# Interface substitutions in a nanobody against a Dyadobacter PIN-domain protein

The starting design is a nanobody that sits against a predicted nucleic acid-binding PIN-domain protein from Dyadobacter, mainly through CDR2 and CDR3. All structures and outcomes are computational predictions, untested by experiment.

Target sequence: MTLTNAFLDSNIIIYLVDTHCEKSEIAGRLVGYGYRINAQVLVEIGNVCKKKLKWSKLEIWELWYQLMTDCVVTDITETTIADAIYLTEKYDFQLFDAIIVSGALEAGCSVLYSEDMHHQLVVEEQLTIINPFLTC

Starting nanobody: QVQLVESGGGLVQAGGSLRLSCAASGSISNALAMGWYRQAPGKQRELVAAIYDPGVLNYADSVKGRFTISRDNAKNTVYLQMNSLKPGDTAVYYCNLERKEGKEFVQYWGQGTQVTVSS

Modelled complex:
Amino acid sequence: MTLTNAFLDSNIIIYLVDTHCEKSEIAGRLVGYGYRINAQVLVEIGNVCKKKLKWSKLEIWELWYQLMTDCVVTDITETTIADAIYLTEKYDFQLFDAIIVSGALEAGCSVLYSEDMHHQLVVEEQLTIINPFLTC
Amino acid sequence: QVQLVESGGGLVQAGGSLRLSCAASGSISNALAMGWYRQAPGKQRELVAAIYDPGVLNYADSVKGRFTISRDNAKNTVYLQMNSLKPGDTAVYYCNLERKEGKEFVQYWGQGTQVTVSS
Repeated sequence: MTLTNAFLDSNIIIYLVDTHCEKSEIAGRLVGYGYRINAQVLVEIGNVCKKKLKWSKLEIWELWYQLMTDCVVTDITETTIADAIYLTEKYDFQLFDAIIVSGALEAGCSVLYSEDMHHQLVVEEQLTIINPFLTC
Repeated sequence: QVQLVESGGGLVQAGGSLRLSCAASGSISNALAMGWYRQAPGKQRELVAAIYDPGVLNYADSVKGRFTISRDNAKNTVYLQMNSLKPGDTAVYYCNLERKEGKEFVQYWGQGTQVTVSS
């Protein structure tokens, strides 16, 4: 029962690579607190940096190492995927979002920070989705 | 170390209002989250309302539209305005502050203030 047992979605972390905006400052603080992420978050960030920002493999690897150092990386297993399918049906999540939500539930988190899901939605009586950018 | 002191509890009739205050002994500007929890006899402590860094609010469904959490950083104080009180709101209300100290996530709790709503 803690407010700071939290998991970060990729759409929060991607703002780290955008300086000069309030969202990037918020993302930097949240990453610096050492919350949880999983491999799905890392893959999504890598894909955005490669395809939209045209980053090299080295630049992506450096960001990944930073995130793996600053955050606690949790596993994705067959159970994670199976539970994600259930969540897509119950909550109408997009598939990749459901994997992140499933991972946050499995990690025992009480908060998932995400911009693209319903703010204050409570999932499975455990996880509250919080959009940290509503103050912007 | 931060000390949290709640005040503003008491006995009130159903439909009434109370304002709880939580005064911190130090700055609250670096808190990761601050919140109000409550515990009724025989029940587990539950979150009532929270402010998360960077200022985003969250409310339990049972209090949405009736309770408002706010903070005053200059006074190092967090408030809970409770309107349209119901007998089911009867509980001890606890203030909580969470922050990072070094590598550790640390929680501070107040000693609680009793709210009793009579029918």

Numbering runs sequentially along each chain, without an antibody scheme. Binder Ala33, Tyr37, Leu47, Ala50 and Tyr52 surround target Leu3. CDR2 also covers target Ile130 and Pro132 and forms a salt bridge to Arg29, while CDR3 meets the target's N-terminus and Tyr33. Each mutant is built on and compared with the reference, the best design so far.

## 1. p.Ala50Val/p.Asp53Tyr/p.Gly55Tyr

Binder Ala50 touches target Leu3, Asp53 bonds with target Arg29 and Tyr33, and Gly55 grazes target Thr135. The resulting nanobody is predicted to be a far looser binder than the reference. No reliable pose emerges; losing the salt bridge and adding bulk are both plausible causes.

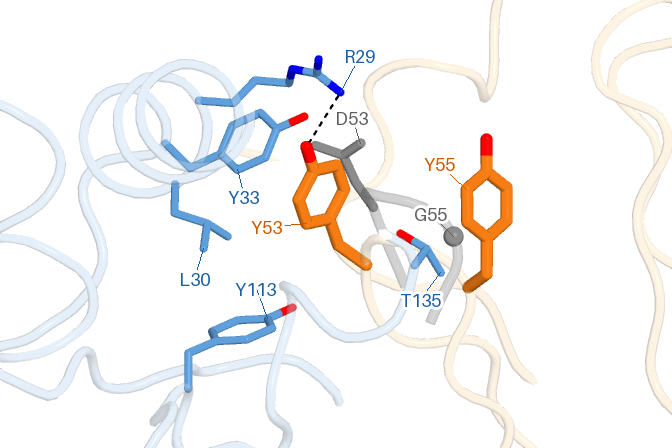
Binder p.Asp53Tyr/p.Gly55Tyr near target Arg29, Tyr33 and Thr135, with old side chains gray, new ones orange and target residues blue. Dashes in these pictures mark polar contacts in a single prediction; a bond that most other predictions lack is treated as absent in the text.

## 2. p.Glu98Asp/p.Lys100Leu

Binder Glu98 lies along target Thr2 to Thr4, hydrogen-bonding to Leu3 and Thr4, while Lys100 bonds to the target's Tyr33 backbone. With these substitutions in place, predicted binding falls. Asp98 keeps the hydrogen bonds but packs less widely. Leu100 still touches target Tyr33, but its hydrocarbon side chain cannot donate a hydrogen bond, which may explain the loss.

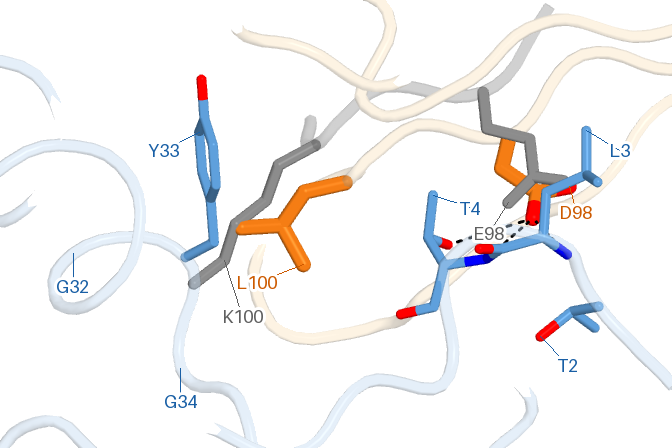
Binder p.Glu98Asp/p.Lys100Leu near target Leu3, Thr4 and Tyr33.

## 3. p.Val56Leu/p.Leu57Tyr/p.Glu98Leu

Binder Val56 rests on target Ile130 and Pro132, the Leu57 backbone bonds to target His119, and Glu98 holds the target's N-terminus. In terms of modelled binding, this set is a large step backward. The complex is not placed with confidence. Leu98 cannot supply the carboxylate's hydrogen bonds, and the larger CDR2 residues may fit poorly.

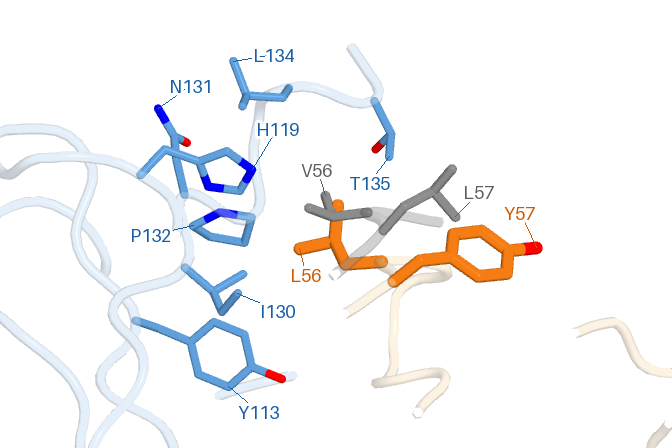
Binder p.Val56Leu/p.Leu57Tyr near target His119, Ile130 and Pro132.

## 4. p.Leu32Ile/p.Tyr59Asp/p.Glu98Asp

Binder Leu32 contacts target Thr4 and Tyr33, the Tyr59 backbone bonds to target Gln120, and Glu98 bonds to target Leu3 and Thr4. Were the binder to take on these substitutions, the expected result would be improved binding, and this mutant becomes the reference.

Ile32 keeps the same partners, while Asp98 retains the bond to the target's Leu3 backbone. Binder Asp59 and Asn58 now both hydrogen-bond to target Gln120. This polar pairing may outweigh contacts lost at target Met1, although no substitution is isolated.

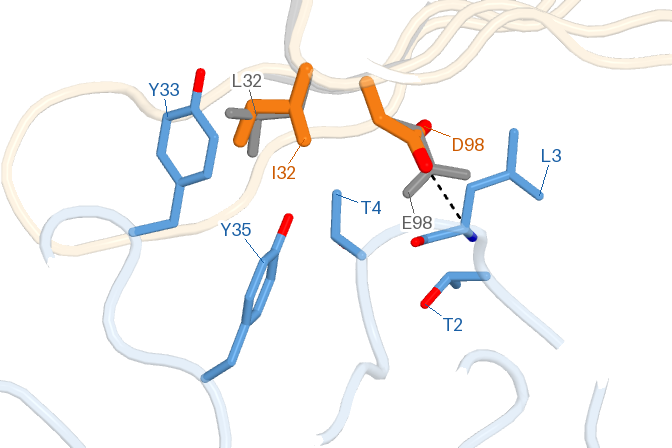
Binder p.Leu32Ile/p.Glu98Asp near target Leu3, Thr4 and Tyr33.

## 5. p.Ala33Phe/p.Gly55Leu/p.Val56Ala

Binder Ala33 contacts target Leu3, Gly55 skims target Thr135, and Val56 now lies against target Asn131, Pro132 and Leu134. This combination yields a far looser predicted binder than the reference. Its pose is uncertain, but enlarging two small residues could crowd the interface, while Ala56 offers less packing surface.

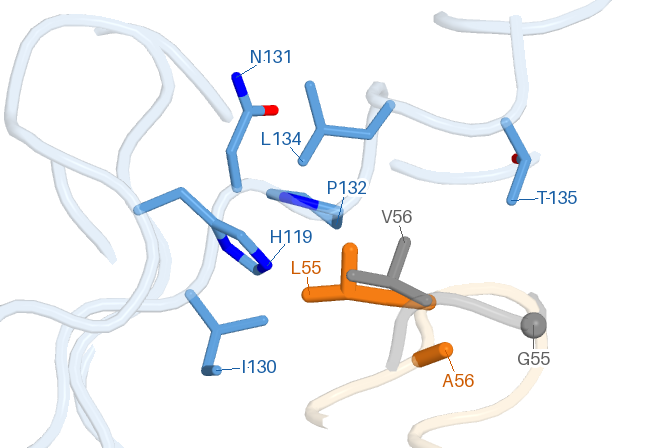
Binder p.Gly55Leu/p.Val56Ala, overlaid on the reference pose, near target Asn131, Pro132 and Thr135.

## 6. p.Asp53Gly/p.Pro54Phe/p.Leu57Tyr

Binder Asp53 pairs with target Arg29, Pro54 touches target Ile26, Pro132 and Thr135, and the Leu57 backbone bonds to target His119. With all three replaced, computed binding falls sharply. No dependable pose is found. Removing both the charge and the rigid proline may unsettle CDR2.

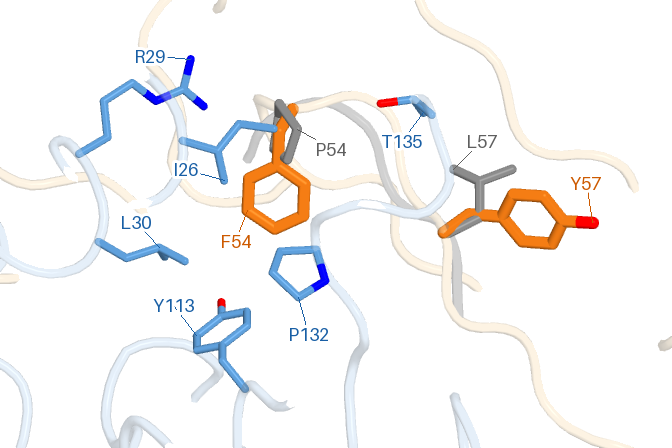
Binder p.Pro54Phe/p.Leu57Tyr near target Ile26, Tyr113 and Pro132.

## 7. p.Gly35Ala/p.Asp53Glu/p.Gly55Ser

Binder Gly35 and Gly55 lightly brush target Leu3 and Thr135, respectively, and Asp53 engages target Arg29 and Tyr33. For predicted binding, this set is a major setback, leaving the pose unresolved. Keeping the negative charge is insufficient here; side-chain length, or the space and flexibility glycine provides, may matter.

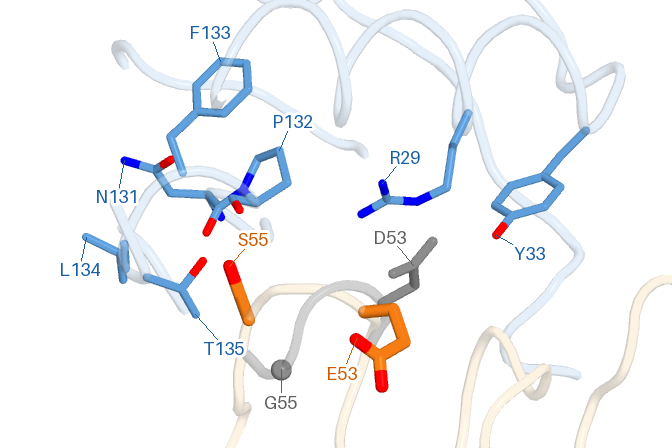
Binder p.Asp53Glu/p.Gly55Ser, overlaid on the reference pose, near target Arg29, Tyr33 and Thr135.

## 8. p.Ile32Leu/p.Lys100Ser/p.Phe105Gly

Binder Ile32, Lys100 and Phe105 all meet target Tyr33, with Phe105 also covering target Thr4 and Tyr35. Were the binder to adopt these substitutions, a large loss of binding would be expected. No convincing arrangement remains, perhaps because glycine removes the aromatic surface and serine lacks lysine's reach.

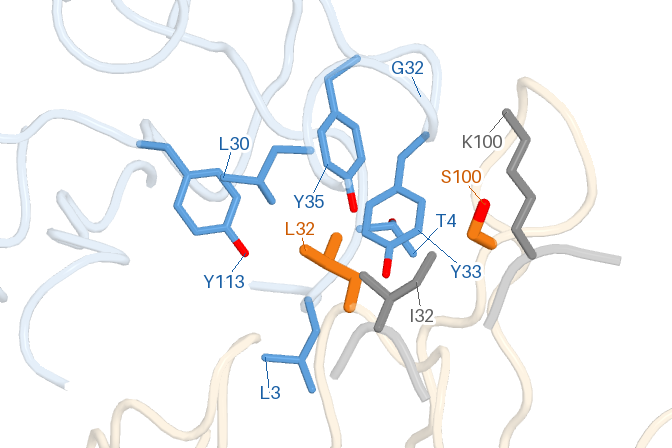
Binder p.Ile32Leu/p.Lys100Ser near target Thr4, Tyr33 and Tyr35.

## 9. p.Tyr52Trp/p.Gly55Asn/p.Asn96Thr

Binder Tyr52 nestles against target Leu3, Val111, Tyr113 and Ile130, whereas Gly55 and Asn96 make only marginal contact. The resulting mutant is modelled as a much weaker binder than the reference. Its placement is unreliable; tryptophan may be too large for this patch, or position 55 may not tolerate a side chain.

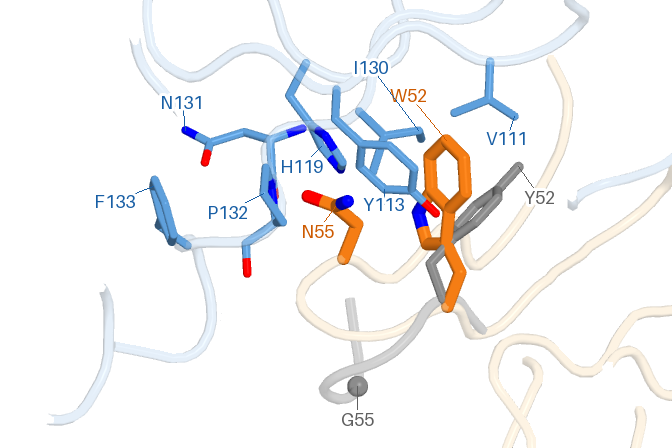
Binder p.Tyr52Trp/p.Gly55Asn, overlaid on the reference pose, near target Val111, Tyr113 and Ile130.

## 10. p.Asp59Tyr/p.Lys100Leu

Binder Asp59 hydrogen-bonds to target Gln120, and Lys100 to the target's Tyr33 backbone. With this pair of substitutions in place, predicted binding drops steeply. No trustworthy pose results, possibly because two separate polar anchors weaken together.

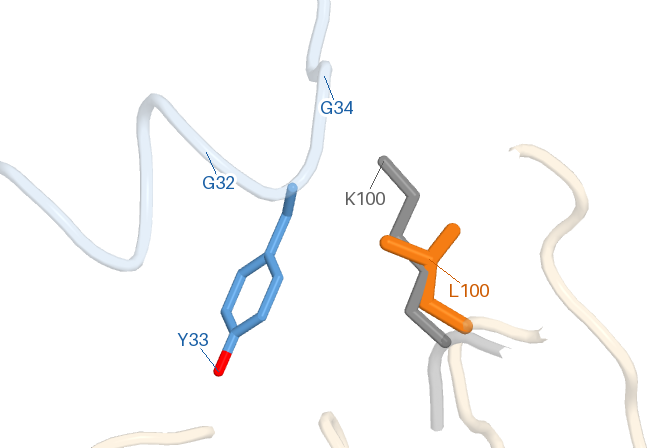
Binder p.Lys100Leu near target Gly32, Tyr33 and Gly34.

## 11. p.Ile32Ala/p.Asp59Arg/p.Phe105His

Binder Ile32 and Phe105 share target Thr4 and Tyr33, and Asp59 bonds to target Gln120. In terms of computed binding, the set is a step backward. The nanobody shifts: Ala32 meets target Tyr33 and Tyr35, while Arg59 and His105 bond to the target backbone at Gln126 and Gly34, respectively. These bonds apparently fail to offset lost packing, including that of binder Tyr52 on target Ile130.

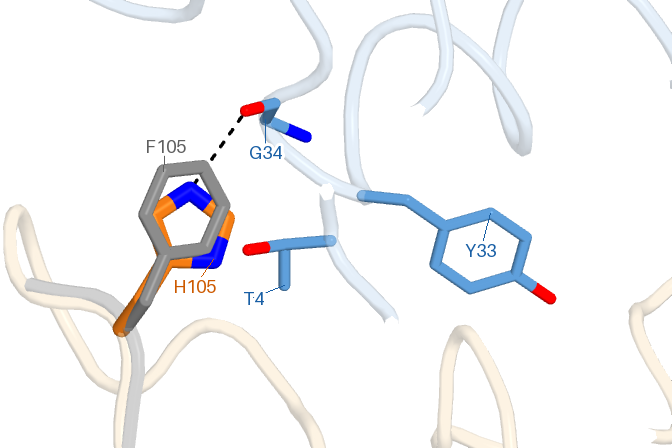
Binder p.Phe105His near target Thr4, Tyr33 and Gly34, with the reference overlaid on the mutant's pose.

## 12. p.Ile32Leu/p.Lys100Leu

Binder Ile32 touches target Thr4 and Tyr33, and Lys100 bonds to the latter's backbone. Were both substitutions adopted, the predicted result would be a large loss of binding. Both leucines keep their positions' packing partners, but the hydrogen bond disappears, along with some packing elsewhere. Together with mutants 2, 8 and 10, this suggests that the lysine's bond matters, though Lys100 is never changed alone.

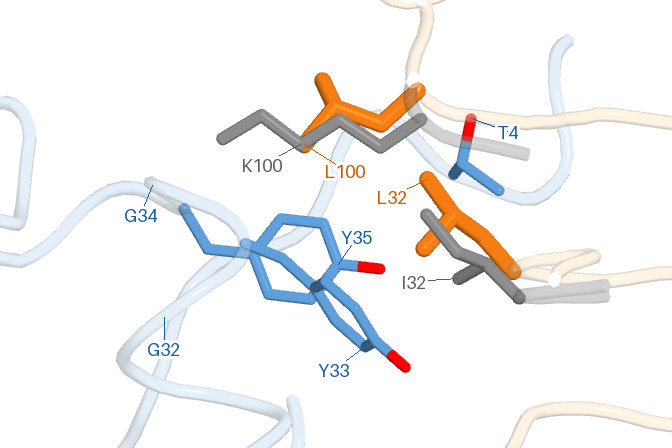
Binder p.Ile32Leu/p.Lys100Leu near target Thr4, Tyr33 and Tyr35.

## 13. p.Pro54Ile/p.Asn58Gln

Binder Pro54 lies against target Ile26, Pro132 and Thr135, while Asn58 bonds to target Gln120 and touches Ile130. The resulting nanobody is predicted to be a far tighter binder, and it becomes the reference.

Ile54 still contacts target Ile26 and Pro132 and adds a backbone hydrogen bond to Thr135. Gln58 bonds to target Thr128 and packs against it and Ile130. Replacing proline may let the backbone adjust, and glutamine's extra methylene may supply the reach. Their separate contributions are unknown, and the gain comes despite binder Tyr52 losing contact with target Val111 and Ile130.

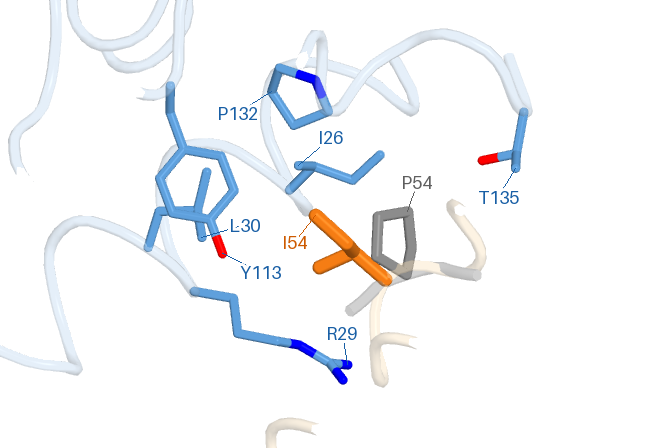
Binder p.Pro54Ile near target Ile26, Pro132 and Thr135.

## 14. p.Tyr52Ser/p.Ile54Leu/p.Leu57Phe

Binder Tyr52 contacts target Leu3, Ile54 sits against target Ile26 and Pro132, and Leu57 now only grazes target His119 and Gln120. With these substitutions in place, modelled binding falls heavily. The pose is undetermined, but loss of the tyrosine ring, altered branching at 54 or bulk at 57 could each contribute.

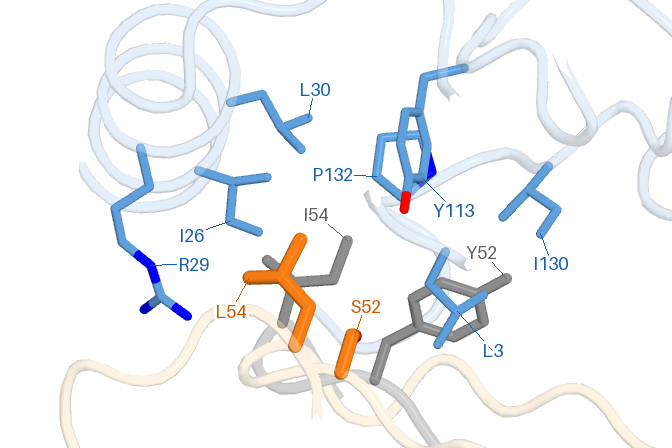
Binder p.Tyr52Ser/p.Ile54Leu near target Leu3, Ile26 and Pro132.

## 15. p.Val56Ser/p.Gln58Asn

Binder Val56 rests on target Pro132, and Gln58 engages target Thr128 and Ile130. In terms of predicted binding, the pair is a large step backward. Ser56 scarcely reaches the target, and Asn58 keeps target Ile130 but loses Thr128. Because binder Ile54 remains, it seems unable to compensate for the lost nonpolar contact and the shorter amide.

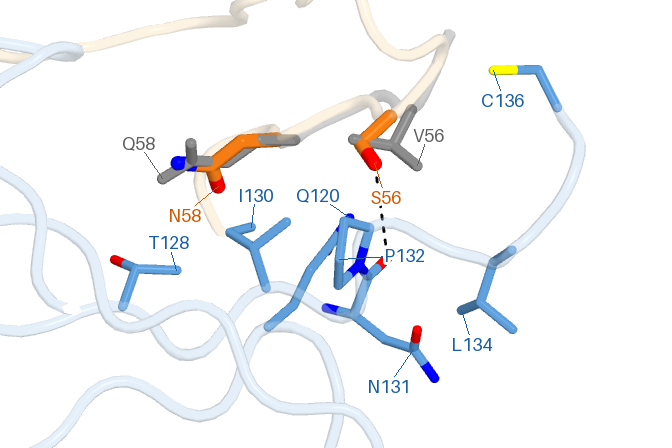
Binder p.Val56Ser/p.Gln58Asn near target Thr128, Ile130 and Pro132.

## Final design and target preferences

The best design is mutant 13, predicted to bind far better than the starting nanobody. It carries p.Leu32Ile/p.Pro54Ile/p.Asn58Gln/p.Tyr59Asp/p.Glu98Asp, and its interface is modelled with confidence.

Final sequence: QVQLVESGGGLVQAGGSLRLSCAASGSISNAIAMGWYRQAPGKQRELVAAIYDIGVLQDADSVKGRFTISRDNAKNTVYLQMNSLKPGDTAVYYCNLDRKEGKEFVQYWGQGTQVTVSS

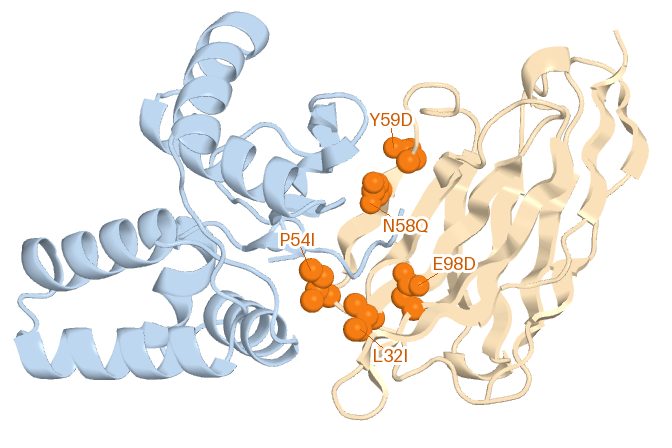
The final complex, with the target pale blue, the binder pale orange and side chains that differ from the start as orange spheres.

The predictions favor a CDR2 that combines branched nonpolar side chains with well-placed polar ones. Binder Ile54 and Val56 cover target Pro132, with Ile54 also reaching Ile26. Around them, Asp53 pairs with target Arg29 and Tyr33, Gln58 with target Thr128, and Asp59 with target Gln120. Elsewhere they favor small Ala33 and aromatic Tyr52 against target Leu3, hydrophobic Ile32 and Phe105 over target Thr4 and Tyr33, an acidic residue at 98 beside target Thr4, and Lys100 as a donor to the target's Tyr33 backbone.

They disfavor replacing binder Tyr52, Asp53, Gly55, Val56, Lys100 or Phe105, and placing an aromatic ring at 57. Because the substitutions all come in groups, each positional preference remains an inference.